Fitting a nanobody to a response regulator receiver domain

A protein surface that mixes oily side chains with acidic ones poses a chemical problem: a binder gains by burying the first kind, but pays for stripping water from the second. The site considered here, formed by helices and loops of a response regulator receiver domain protein, was such a surface.

Target sequence: MIKRILIIDDEPDIREATQLCLEIARGWEVLTAGSSAEGLKKAAIEQPDAVLLDVMMPDMDGLATFEQLQANPVTQNIPVILLTAKAQASDRRQFTQFAIAAVITKPYDPLTLADQIDAILED

Starting nanobody sequence: EVQLVESGGGLVQPGGSLTLSCAASGSTSSISLMAWYRQAPGKKRELVAGILSDGITYYADSVKGRFTISRDNAKNSVYLQMNSLRAEDTAVYYCAVVGRYDSLKLHWGQGTLVTVSS

Predicted structure:
């Protein structure tokens, strides 16, 4: 099934590379946002099947962005997958919400990223 | 640093064929995917075709059945066979690559011009 994925990451080269990985591997529809504000707006308007959210952005608080997605009734049911260099157990416990949430540790493998996302989202 | 060298562009008549080549060199231990993009005058750059190191391929709808992407992993090279060319295929074609463990950044070539005109 073709998915619609929103990538929220303030690093253009990583956003572009991640988009390419998913498009080639699965032919998914990939949307991108370079800021929290753009990402929140696109998530609400476009209703993606999942959001990939970079937590460790110097100019953007990824955890605050996640909390805003969860607090908004329009986006609260969209699964959020966090991309982080830190995968400590305490960080994972912060994300136990009703929506499906998972953590993918960077650097992730471009050849397997889509498989990881499918596994997280399987019904 | 990855360096990309494109070749094979030129002027061709509608219905004709061209083969584009791109060789990657430099500090690359493994390239996980290679792709061709194009940018026509006044338009945004668009993905044309892509190929993963395991052979999985992707084609934009506008080129399916006419273009074929292939790669030679031993030479770190990617090729685009373009058949049945049309005027709307006129663009600068760019090679792009992503290294497997190389900070996951997209690296770009300089581009090669393809002009389809009678």
């Amino acid at each position: 099934m073709i998915k619609r994925i929103l990538i929220i990451d303030d690093e253009p080269d990583i956003r572009e590379a991640t988009q390419l990985c998913l498009e080639i591997a699965r032919g998914w529809e990939v949307l991108t946002a370079g800021s929290s504000a753009e990402g929140l707006k696109k998530a609400a308007i476009e209703q993606p099947d999942a959001v990939l959210l970079d937590v460790m952005m110097p100019d953007m608080d990824g955890l605050a962005t996640f909390e805003q997605l969860q607090a908004n009734p329009v986006t609260q049911n969209i699964p959020v997958i966090l991309l982080t260099a830190k995968a400590q157990a305490s960080d994972r416990r912060q994300f136990t919400q009703f929506a499906i949430a998972a953590v993918i540790t960077k650097p992730y493998d471009p050849l397997t990223l889509a498989d990881q996302i499918d596994a997280i989202l399987e019904d | 640093e990855v360096q990309l060298v494109e070749s094979g562009g030129g002027l061709v008549q509608p219905g004709g064929s061209l083969t584009l080549s791109c060789a990657a060199s430099g500090s690359t231990s493994s390239i996980s995917l290679m792709a061709w993009y194009r940018q026509a005058p006044g338009k945004k750059r668009e993905l044309v075709a892509g190929i993963l190191s395991d052979g999985i391929t992707y084609y934009a709808d506008s080129v399916k059945g006419r273009f074929t992407i292939s790669r030679d992993n031993a030479k770190n090279s990617v090729y685009l066979q373009m058949n049945s060319l049309r005027a709307e295929d006129t663009a600068v074609y760019y090679c792009a690559v992503v290294g497997r463990y190389d900070s996951l950044k997209l690296h770009w070539g300089q581009g090669t011009l393809v002009t389809v005109s009678s």

All structures and effects on binding described here came from computation, and none was measured in a laboratory. Residues are numbered sequentially along each chain, without an antibody numbering scheme. Each step made substitutions in the best design so far, called the template, and was judged against it.

In the starting model, binder Leu33, Ala35, Tyr37 and Leu47 gathered around target Leu20, while Leu52 and Tyr58 of the binder's CDR2 loop covered target Ile24. CDR3 reached target Asp13, Glu16 and the loop from Tyr108 to Leu111.

The first step changed leucine 33 to alanine in CDR1, and the substitution boosted predicted affinity for the target. Leu33 had rested against target Leu20, Cys21 and Ile24, whereas Ala33 only grazed the last two. Meanwhile, binder Val98 gained a contact with target Cys21. The leucine may have crowded the interface, so that trimming it let CDR3 settle against the helix. This design became the template.

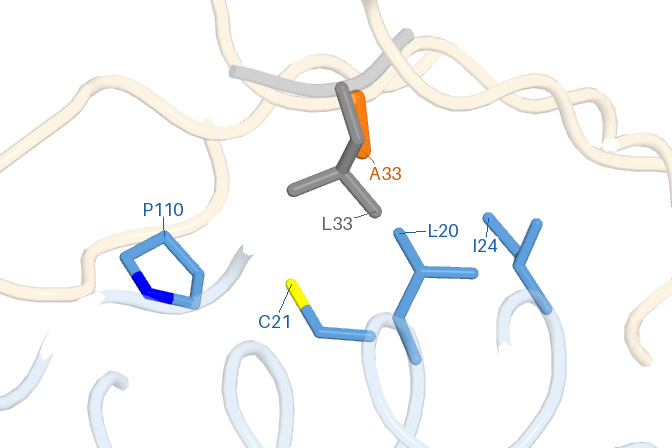
Leucine 33 to alanine, with the old side chain in gray, the new one in orange, and target Leu20, Cys21, Ile24 and Pro110 in blue. The close-ups each come from a single predicted structure, whose polar contacts are dashed; the text counts only contacts that most of the models share.

When glycine 50 to tyrosine and threonine 57 to methionine were modeled together in CDR2, the complex was greatly destabilized. Both original residues had lightly touched target Ile24, and the variant could not be placed on the target with confidence. An aromatic ring may not have fitted where glycine had no side chain, although neither substitution was tried alone. Both were discarded.

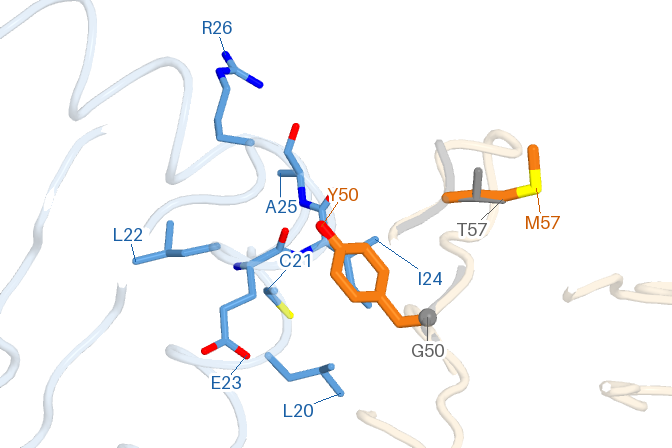
Glycine 50 to tyrosine and threonine 57 to methionine, laid onto the template's pose beside target residues Leu20 through Arg26.

The sequence containing methionine 34 to aspartate in CDR1 and isoleucine 56 to valine in CDR2 was predicted to bind with about the same tightness. Residue 34 skimmed target Ile24 in either form. Ile56 had leaned on that same residue, while the shorter valine only brushed it and target Ala25. Both positions appeared peripheral, and the template was kept.

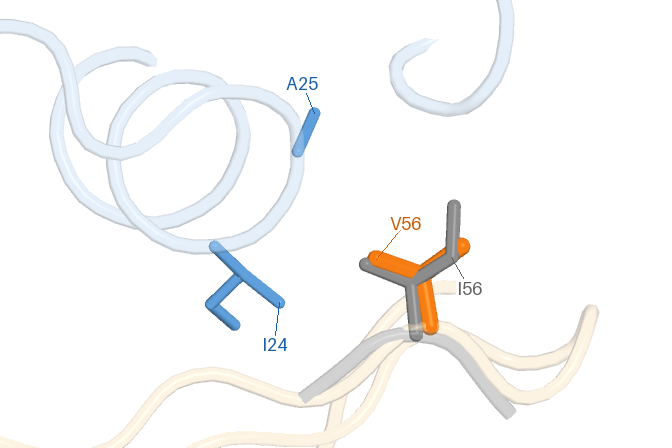
Isoleucine 56 to valine, with target Ile24 and Ala25.

Changing arginine 100 to leucine and tyrosine 101 to asparagine in CDR3 left predicted binding much as it was. Arg100 had formed a salt bridge with target Asp109 and lain against Pro110 and Leu111, and leucine kept only the proline contact. Asn101 lost the tyrosine's faint contacts with target Pro107 and Asp109. The salt bridge seemed to contribute little, as is common where water competes for the charges. Neither substitution was retained.

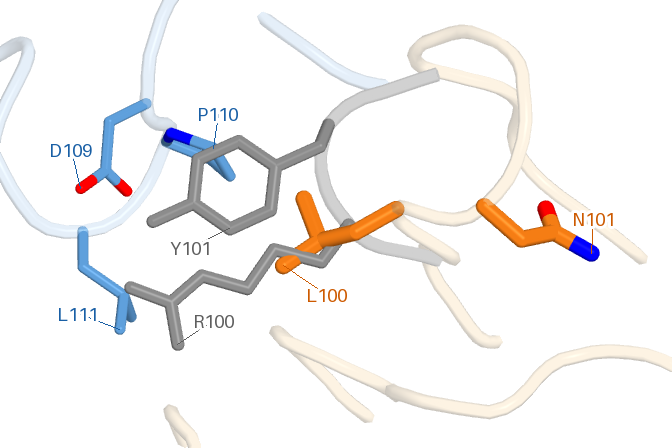
Arginine 100 to leucine and tyrosine 101 to asparagine, with target Asp109, Pro110 and Leu111.

The outcome of changing leucine 52 to isoleucine in CDR2 was a loss of predicted binding. Leu52 had spanned target Ile24, Ala25 and Leu111, but isoleucine reached only Ile24. These side chains have the same composition, yet isoleucine branches closer to the backbone, a shape that probably could not bridge the target's helix and loop. Leucine stayed.

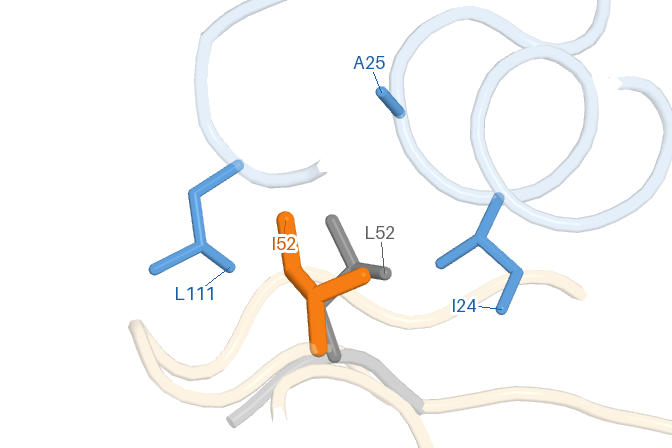
Leucine 52 to isoleucine, with target Ile24, Ala25 and Leu111.

The serine 32 to glutamine substitution in CDR1 spared predicted affinity. The longer side chain traded a contact with target Leu111 for one with Pro110, and binder Arg100 lost both its salt bridge to target Asp109 and its contact with Leu111. Once again the ion pair appeared dispensable. The template did not change.

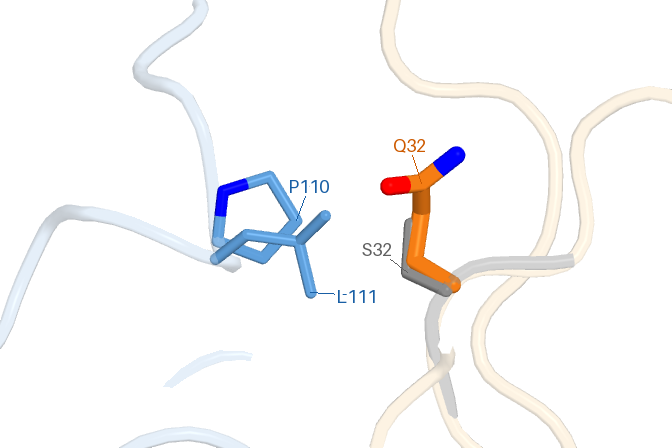
Serine 32 to glutamine, with target Pro110 and Leu111.

When serine 53 to tryptophan was modeled in CDR2, the stability of the complex was essentially unaffected. Serine had scarcely reached target Leu111, whereas the indole ring lay against it, and binder Leu106 gained a backbone hydrogen bond with target Asp13. The contacts did not explain why these additions brought no benefit. Serine was kept.

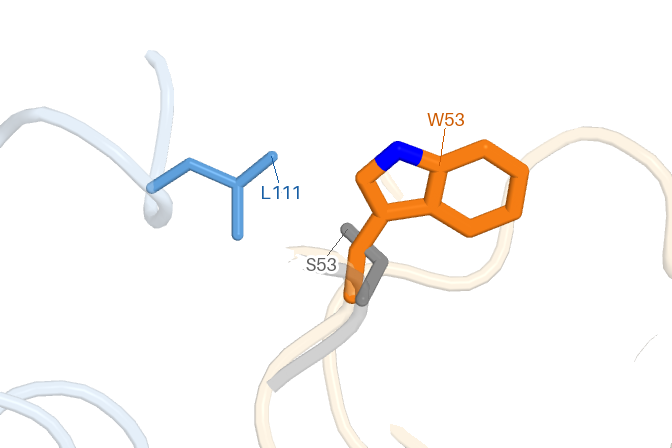
Serine 53 to tryptophan, with target Leu111.

The sequence containing tyrosine 101 to methionine bound about as tightly as the template in the prediction. The flexible methionine fitted against target Pro107 and Asp109, which tyrosine had only grazed, and binder Lys105 gained a salt bridge with target Asp13. However, binder Arg100 lost its contact with target Leu111, so gains and losses within CDR3 may have canceled. The substitution was not adopted.

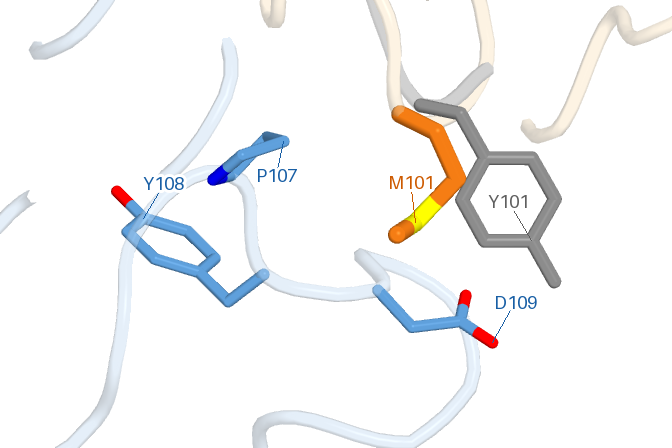
Tyrosine 101 to methionine, with target Pro107, Tyr108 and Asp109.

What isoleucine 56 to phenylalanine did to predicted binding was weaken it. The ring made only glancing contact with target Ile24, where isoleucine had sat snugly, and binder Leu52 lost its contact with target Leu111. Since the smaller valine had been tolerated, the added bulk probably disturbed the seating of CDR2. Ile56 remained in the template.

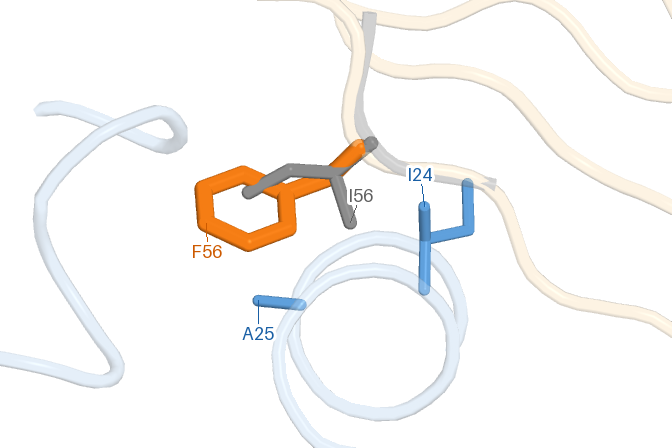
Isoleucine 56 to phenylalanine, with target Ile24 and Ala25.

The outcome of leucine 52 to glutamate was a large loss of predicted binding. Leucine had joined target Ile24, Ala25 and Leu111, but with glutamate no reliable arrangement of the complex emerged. Those nonpolar side chains could offer a carboxylate nothing in exchange for the water it would shed, which probably made it costly to bury. The variant was set aside.

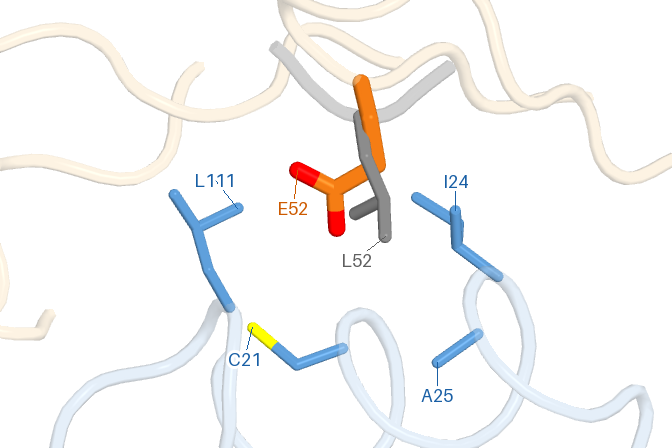
Leucine 52 to glutamate, with target Cys21, Ile24, Ala25 and Leu111.

Pairing leucine 52 to isoleucine with valine 98 to methionine severely compromised predicted affinity. Ile52 again held only target Ile24. In CDR3, Met98 kept the valine's contacts with target Ala17 and Cys21 and extended to Pro110. The pair fared worse than Ile52 had alone, suggesting that methionine did further harm in this background, perhaps by overfilling the space beside the helix. Neither substitution was carried forward.

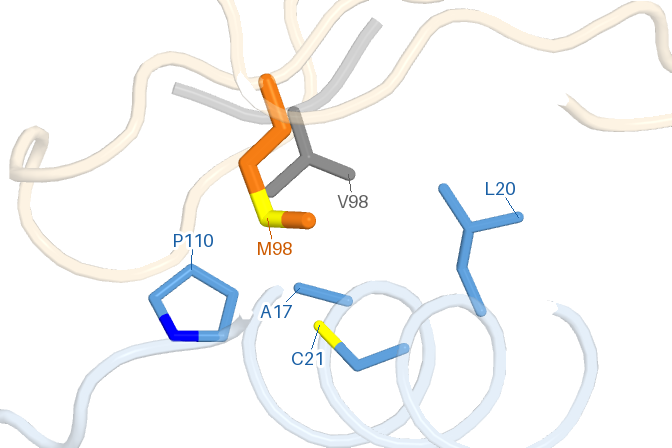
Valine 98 to methionine, with target Ala17, Leu20, Cys21 and Pro110.

When lysine 105 to tyrosine and leucine 106 to isoleucine were modeled together in CDR3, the complex was stabilized. Lys105 had lain against target Asp13, whereas tyrosine merely brushed Ala17. Ile106 kept the leucine's contacts with target Glu16 and Ala17 and added Asp13. Elsewhere, binder Val98 reached target Leu20 and framework Trp108 formed a hydrogen bond to target Glu16, while binder Arg100 lost its salt bridge and its contact with target Leu111. A closer fit along the helix probably outweighed those losses, although neither substitution could be credited alone. This design became the template.

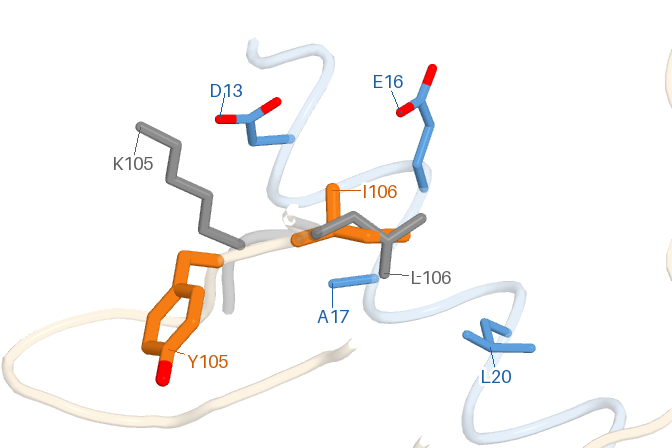
Lysine 105 to tyrosine and leucine 106 to isoleucine, with target Asp13, Glu16, Ala17 and Leu20.

The sequence containing tyrosine 105 to arginine was predicted to bind with essentially unchanged tightness. In place of the tyrosine's light touch on target Ala17, arginine formed a salt bridge with Glu11 and lay along Asp13 and Ile14. Binder Arg100 recovered its lost contacts and Ile106 gained a backbone hydrogen bond with target Asp13, but binder Val98 withdrew from target Leu20. The new polar contacts may only have offset their desolvation cost and the lost packing. Tyr105 stayed.

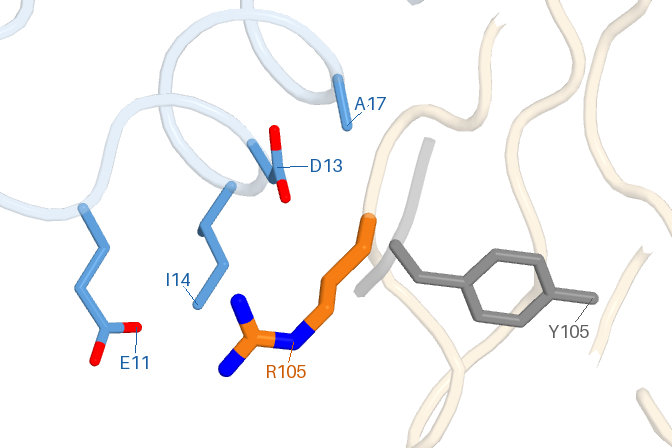
Tyrosine 105 to arginine, with target Glu11, Asp13, Ile14 and Ala17.

Combining serine 32 to glutamine with tyrosine 105 to arginine left predicted binding about where it was. Gln32 again shifted from target Leu111 to Pro110, and Arg105 again engaged target Glu11, Asp13 and Ile14. As before, binder Ile106 gained its backbone hydrogen bond and Val98 lost target Leu20. Two individually neutral substitutions thus remained neutral together, and the template was retained.

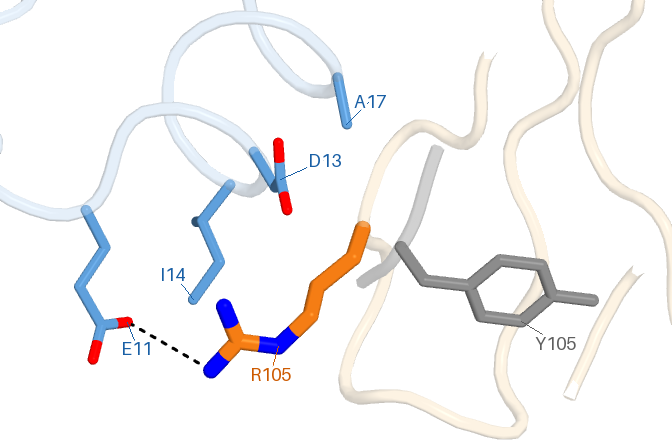
Tyrosine 105 to arginine in the double variant, with target Glu11, Asp13, Ile14 and Ala17.

The outcome of isoleucine 56 to valine on its own was no real change in predicted binding. In this template either side chain only skirted target Ile24 and Ala25, so removing one carbon presumably cost little. Isoleucine was kept.

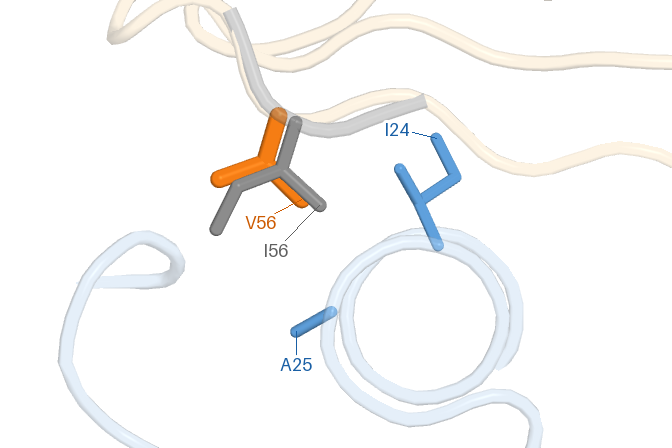
Isoleucine 56 to valine as a single substitution, with target Ile24 and Ala25.

The best design overall carried leucine 33 to alanine, lysine 105 to tyrosine and leucine 106 to isoleucine. It was predicted to bind far better than the starting nanobody, although confidence in its modeled interface was only moderate.

Final nanobody sequence: EVQLVESGGGLVQPGGSLTLSCAASGSTSSISAMAWYRQAPGKKRELVAGILSDGITYYADSVKGRFTISRDNAKNSVYLQMNSLRAEDTAVYYCAVVGRYDSLYIHWGQGTLVTVSS

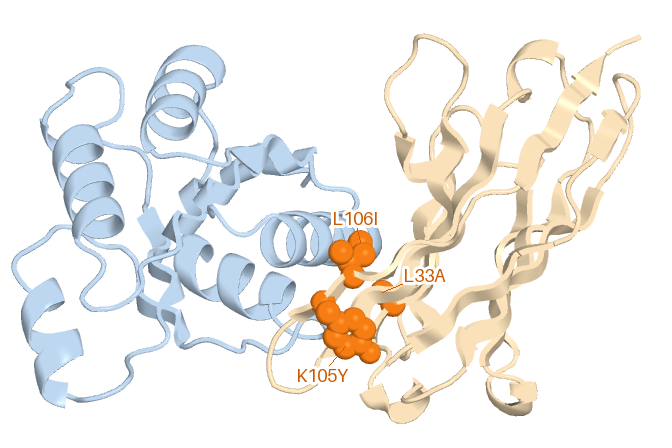
The whole final complex, with the target in pale blue, the binder in pale orange and the side chains that differ from the start as orange spheres.

Taken together, the predictions favored a closely fitted nonpolar surface over the target's helix. Binder Ala35, Tyr37 and Leu47 covered target Leu20, and binder Tyr58 covered target Glu23, Ile24 and Gly27. Leucine was the best residue tried at binder position 52, where it linked target Ile24 and Ala25 to Leu111. The models also preferred a small residue at binder position 33 and a compact one at 98, where valine met target Ala17, Leu20 and Cys21. Farther along the binder, Leu104 bridged target Ala17, Tyr108 and Pro110, the Tyr105 and Ile106 pair was favored beside the helix, and Trp108 hydrogen-bonded to target Glu16.

The predictions disfavored a negative charge or branching near the backbone at binder position 52, phenylalanine at 56, Met98 alongside Ile52, and the combination of Tyr50 and Met57. They were largely indifferent to the substitutions tried at binder positions 32, 34, 53, 100 and 101, and additional salt bridges to the target's acidic residues brought no computed gain.